# Shaping a minibinder against a cyprinine C-type lectin

The target is C-type lectin domain family 4 member E-like, from Cyprininae, the carp subfamily. The sequence used here may represent a single domain of the protein.

Target sequence: MSSEREQLRNELLTLDEWIYYQSSFYHLSTERKNWDDSRQDCQKRGADLIIINNREENEFVMKITDKREFWIGLTYKEVEASWKWVDSTHMTSGFWAFGEHSGLTIKNCVVTSWPFLGWHDVICDDAYQWICEKKFPRLIWP

The site is built mostly from loops, with a short stretch of strand. A 76-residue minibinder faces it, chiefly through its third and fourth helices.

Starting binder sequence: SELVDALLEKVADGDYDSEEEVAEAVKEALDEMAENLDRDDFREAVKKLYEVAEDQGLSEDDYVKIAKEVKEKYFQ

The target's loops present a hydrophobic surface made of F98, W114, P115, F116 and L117. Around it lie the charged D66, K67, E69, E100 and K107, along with H120 and D121 on the strand.

All structures here, and the effects of all sequence changes, are computed predictions rather than measurements. In each round a script makes one or more replacements in the binder, and the result is compared with the current lead, the best design up to that point.

## Helices 3 and 4 against the target's loops

Round 1 combines R39K, R43F, V46I and K68D, and is predicted to destabilize the complex. In the starting binder, R39 forms a salt bridge with target D121 and a hydrogen bond to the backbone of target E100, while R43 pairs with target E69 and hydrogen bonds to H120. Binder V46 rests on the target's P115 and F116, and binder K68 also touches F116.

The variant has no reliable placement on the target, so its new contacts cannot be read. Phenylalanine cannot reproduce the polar bonds of arginine, which may matter, but the loss cannot be assigned to any one replacement. The starting design remains the current lead.

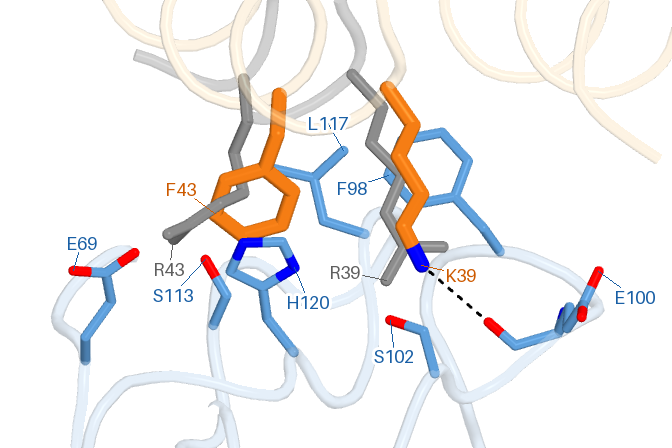
R43F and R39K near target E69, F98, E100 and H120, with old side chains in gray, new ones in orange and target residues in blue. In every panel, a dashed line is a polar contact in that particular model; some don't hold up in repeat predictions, and the text doesn't count them.

Round 2 makes V46A alone, and the prediction is a more stable complex. Alanine, on helix 3, touches the same target residues as valine did, P115 and F116. The differences appear nearby: binder R43 now reaches target F116, binder Y63 meets P115 and binder V64 meets L117, although binder K47 loses its contact with W114.

The smaller side chain probably lets both helices settle closer to the target loop. Alanine also suits a helix better than the branched valine does. V46A is carried forward.

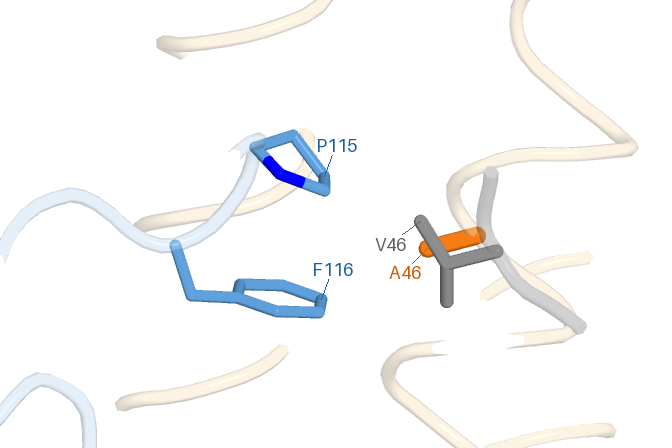
V46A beside target P115 and F116.

In round 3, Y50W, V64L, K71M and F75L together are predicted to stabilize the complex. Binder W50 lies against target K67 and W114, as the tyrosine did, but offers a broader ring. On helix 4, L64 retains the contacts with target W114 and L117 and adds P115. Binder M71 stays on target F98 and F116 while giving up the lysine's hydrogen bond to the A97 backbone, and binder L75, in a loop, stays on F98.

Binder R39 also shifts, leaving target S102 and D121 and moving its backbone hydrogen bond from E100 to F98. Better hydrophobic fit plausibly outweighs the lost polar contacts, though no single replacement can take the credit. All four enter the current lead.

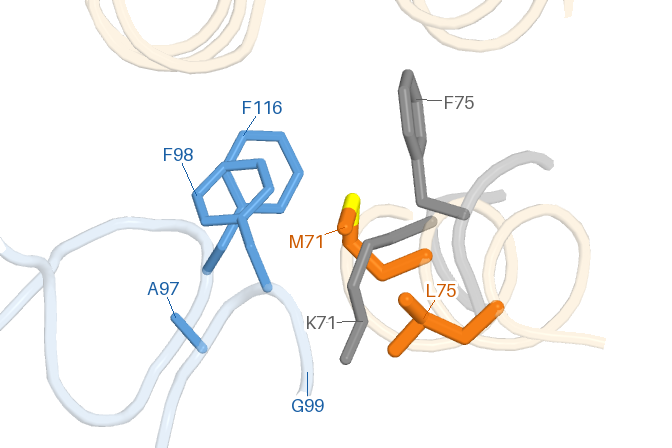
K71M and F75L with target A97, F98, G99 and F116.

## The margins of helix 3

Round 4 tries K48R, which is predicted to destabilize the complex. Neither lysine nor arginine makes a lasting contact with the target from this position, and the positive charge is unchanged. The contacts do not explain the result, and K48 stays.

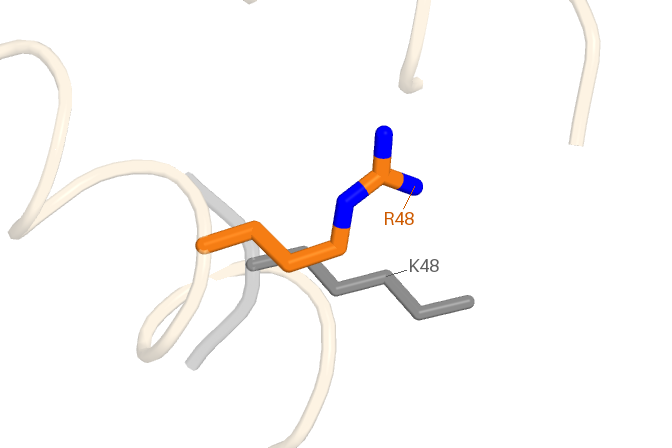
K48R, with no target residue close enough to be drawn.

With E51Y in round 5, the predicted destabilization is large. This binder position has no persistent partner on the target before or after the change, so the interface again offers no explanation. Trading a helix-friendly acid for an aromatic ring might disturb the binder itself, but that is conjecture. E51 is retained.

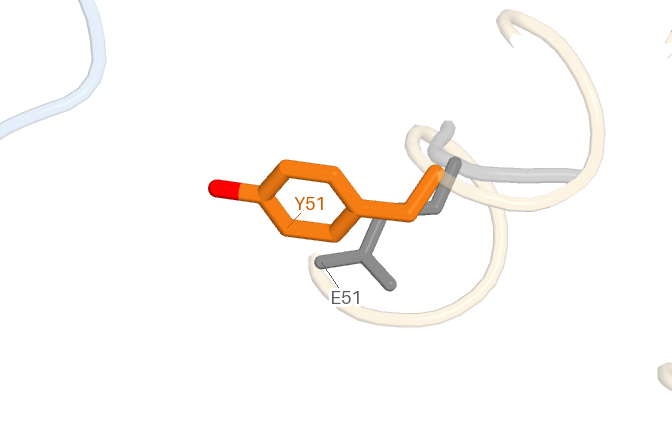
E51Y, shown without target residues because none lies near enough.

Round 6 reverses a charge with E44R, and the complex is predicted to be much less stable. Binder E44 sits close to target E69, a pairing of like charges that arginine could in principle turn into an attraction. In the model, however, R44 makes no consistent contact with the target.

One possibility is that E44 balances the binder's neighboring R43 and K47, and that another positive charge there unsettles them. An apparent repulsion is therefore not enough to show that reversing a charge will help. The current lead keeps E44.

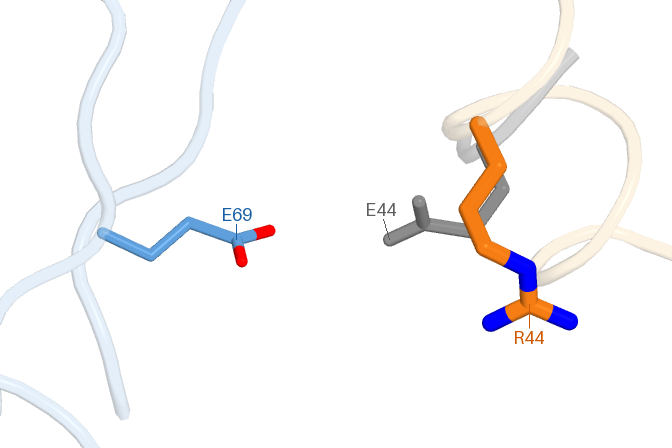
E44R near target E69.

## The polar rim and the aromatic surface beside it

Round 7 brings together R39K, D40V, R43H and E60D, a set predicted to destabilize the complex severely. All four binder positions make polar contacts in the current lead. R39 hydrogen bonds to the backbone of target F98, D40 engages target K107 and H120, R43 engages target E69 and H120, and E60 forms a salt bridge with target K67.

The model finds no dependable binding arrangement for the variant. Valine removes a charge, histidine is usually neutral, and lysine and aspartate keep their charges with less reach. The rim may need both charge and length, but the individual effects cannot be separated. None of these replacements is kept.

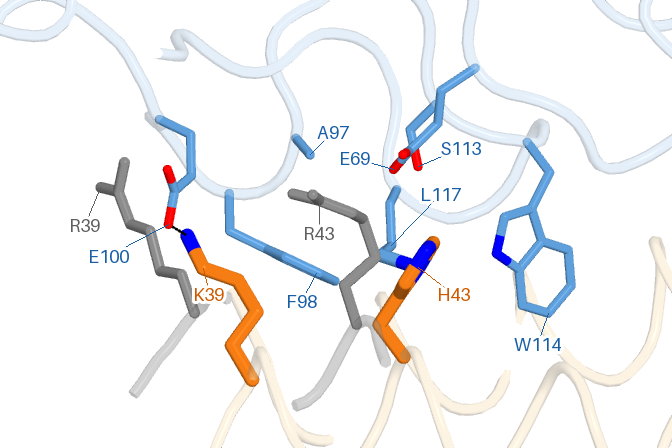
R43H and R39K among target E69, A97, F98, E100 and W114.

The replacement in round 8 is F42L, and it is predicted to stabilize the complex. The binder's phenylalanine on helix 3 touches target F116, whereas leucine touches both F98 and F116. Binder L30, on helix 2, now reaches F116 too, and the hydrogen bond from binder R39 returns from the F98 backbone to that of E100.

A compact aliphatic side chain seems to fit between the target's rings better than another rigid ring does, leaving room for neighbors to approach. The L42 design becomes the current lead.

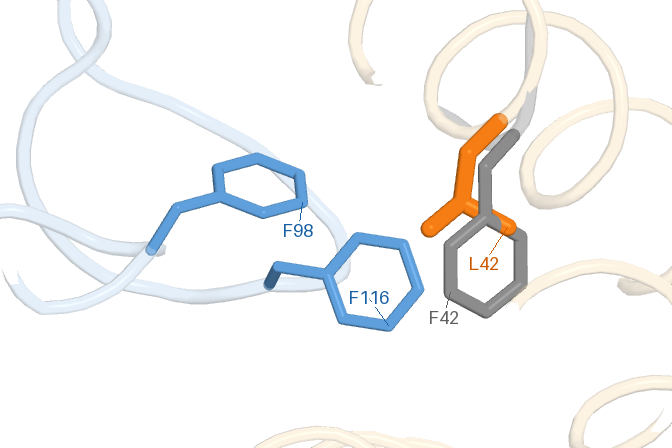
F42L with target F98 and F116.

Round 9 applies L42V, W50I, L64Q and A67V, with a large predicted loss of complex stability. In the current lead, binder L42 covers target F98 and F116, and binder W50 covers target K67 and W114. Binder L64 lies across W114, P115 and L117, with binder A67 against P115 and F116.

No trustworthy docked structure emerges. The set shrinks two hydrophobic side chains, makes another polar and enlarges an alanine, and any of these could spoil the fit. The current lead is unchanged.

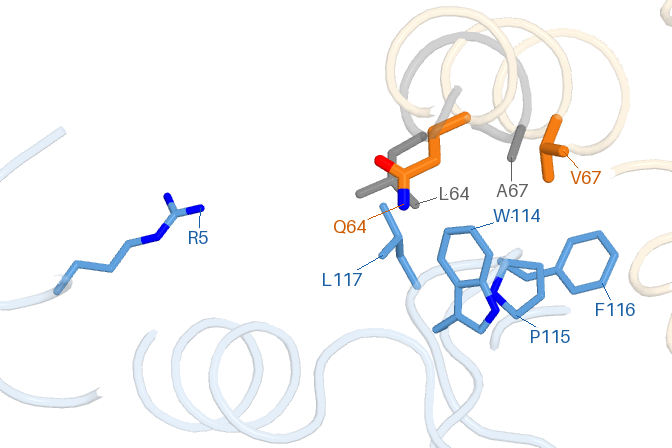
L64Q and A67V beside target W114, P115, F116 and L117.

R39Y, in round 10, is predicted to destabilize the complex strongly. Binder R39 lies against target F98 and H120 and donates a hydrogen bond to the E100 backbone. Tyrosine still touches all three residues, but the hydrogen bond is gone.

Touching the same residues is apparently not enough here. The position seems to favor arginine's flexible stem and positively charged, hydrogen-bonding tip, so R39 remains.

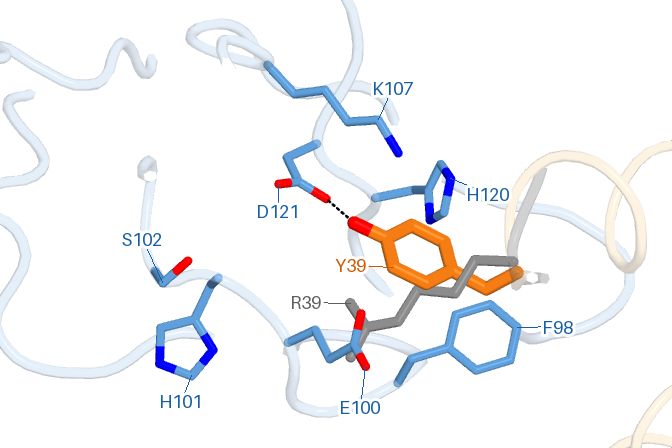
R39Y near target F98, E100, H101, S102 and H120.

## Around target P115 and F116

Round 11 introduces M71S, which leaves the predicted stability of the complex essentially unchanged. Serine on helix 4 still touches target F98 and F116, despite being smaller and more polar than methionine. This suggests a tolerant position where a long hydrophobic side chain adds little. With no clear gain, the current lead keeps M71.

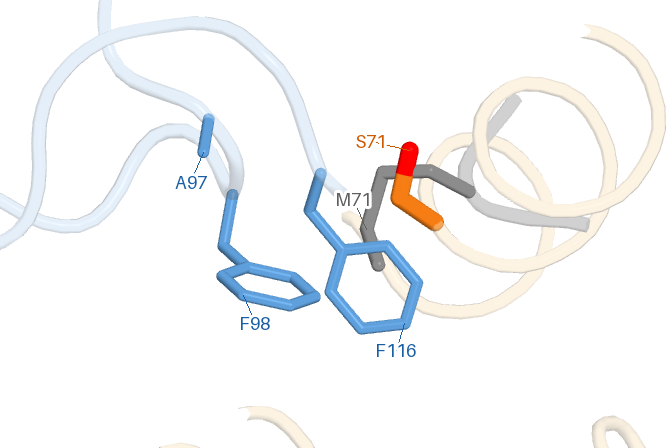
M71S with target A97, F98 and F116.

For A67F in round 12, the prediction is a far less stable complex. Binder F67 contacts target P115 and F116, just as alanine does, but the surroundings change. Binder L30 loses target F116, and binder D40 loses its hydrogen bond to H120. Binder R39 gains a salt bridge with target E100 while shifting its backbone hydrogen bond to F98.

The ring probably takes up more room than is available and displaces the binder, a cost the new salt bridge does not offset. Alanine stays.

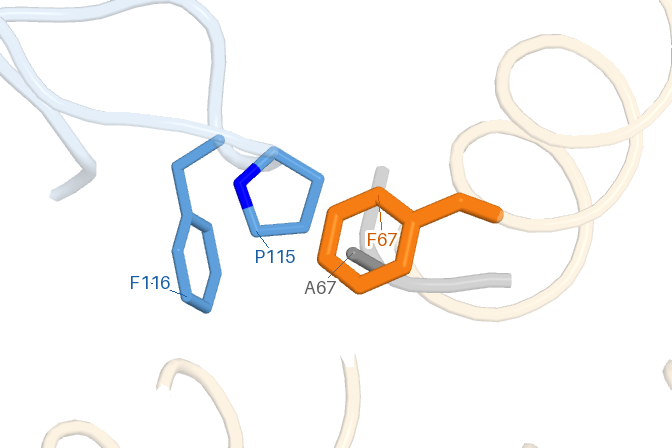
A67F against target P115 and F116.

Round 13 removes a side chain with L64G, and this is predicted to destabilize the complex greatly. Binder L64 spans target W114, P115 and L117, whereas glycine holds no lasting contact with the target. Binder E60 also loses its contact with W114.

The likely cost is lost hydrophobic packing, perhaps compounded by glycine's tendency to loosen a helix. L64 is retained.

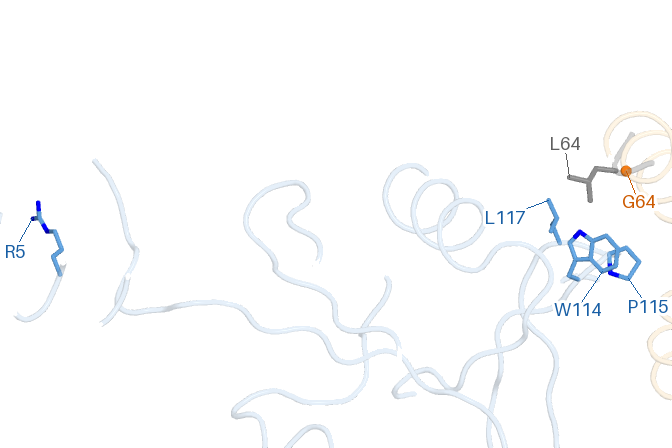
L64G near target W114, P115 and L117.

A46M follows in round 14 and brings a steep predicted drop in complex stability. Binder A46 fits against target P115 and F116, but with methionine the model cannot place the binder with confidence.

Since alanine also outperforms valine here, the simplest inference is that space is tight. Methionine's hydrophobic character seems not to make up for its size, and A46 stays.

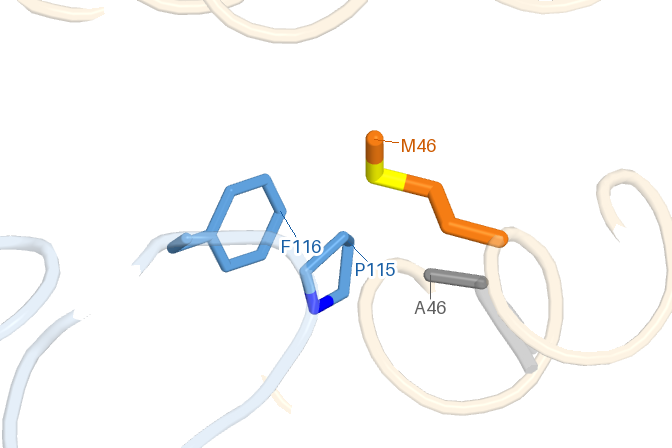
A46M beside target P115 and F116.

Round 15 tests A67E, which is predicted to destabilize the complex markedly. The binder's alanine sits against target P115 and F116, and the glutamate variant yields no reliable bound structure.

Glutamate would press a charge against a nonpolar surface, while also adding bulk. Read alongside A67F, this suggests that the position needs a small side chain, whatever the polarity of the alternatives. The current lead keeps A67.

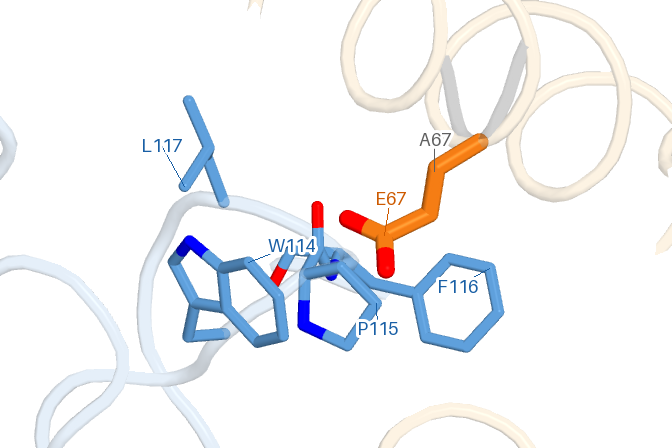
A67E, overlaid on the earlier design's pose, with target W114, P115, F116 and L117.

## Where the aromatic surface meets target E69

Round 16 combines L42E, R43S, K47E and L75Y, and the complex is predicted to be far less stable. In the current lead, binder L42 and L75 both touch target F98. Binder R43 and K47 each form a salt bridge with target E69, and R43 also hydrogen bonds to H120.

The variant's position on the target is unresolved. Its sequence removes both positive partners of E69, turns one of them into a like charge and puts an acid where leucine meets aromatic rings. Each is a plausible liability, but none is isolated, and the set is not carried forward.

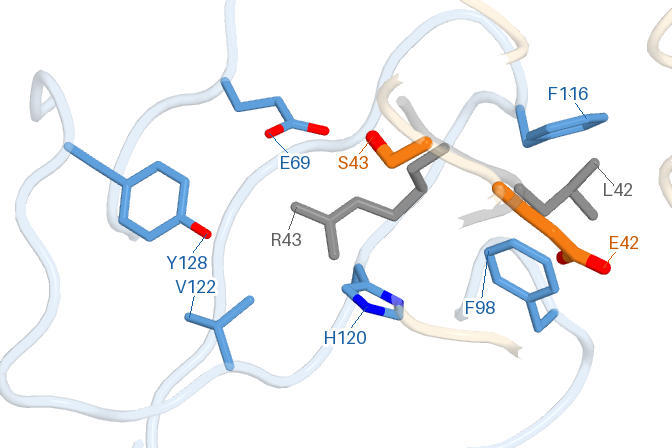
R43S and L42E, overlaid on the earlier design's pose, with target E69, F98, F116 and H120.

## The resulting design

The best design overall is the one from round 8, carrying F42L, V46A, Y50W, V64L, K71M and F75L. It is predicted to form a much more stable complex than the starting binder, and its interface is modelled with confidence.

Final binder sequence: SELVDALLEKVADGDYDSEEEVAEAVKEALDEMAENLDRDDLREAAKKLWEVAEDQGLSEDDYLKIAKEVMEKYLQ

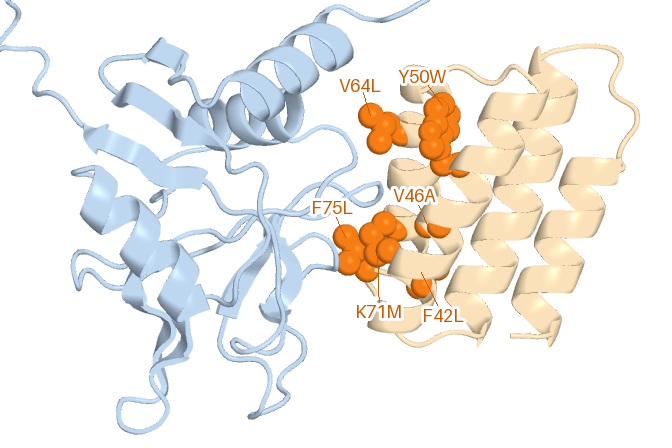
The whole final complex, with the target in pale blue, the binder in pale orange and side chains that differ from the start as orange spheres.

## What this target wants from a binder

The predictions favor a close hydrophobic fit, with side-chain size matched to each position. Against target P115 and F116, they favor alanine at binder positions 46 and 67. On either side they favor leucine, at 42 against target F98 and F116 and at 64 across W114, P115 and L117. Binder L30, W50, Y63 and L75 complete this surface, though their separate contributions are untested. Position 71 accepts methionine or serine about equally.

At the rim, the predictions favor arginine at binder position 39, where it can hydrogen bond to the target backbone. The best design also keeps R43 and K47 facing target E69, D40 facing target K107 and H120, and E60 facing target K67. Support for those pairings comes from modelled contacts and combined replacements only.

The predictions argue against bulk at 46 or 67, a charge on the nonpolar surface at 67, glycine at 64 and tyrosine at 39. They also favor leaving binder E44, K48 and E51 alone, since the replacements tried there lower predicted stability without forming any steady contact with the target.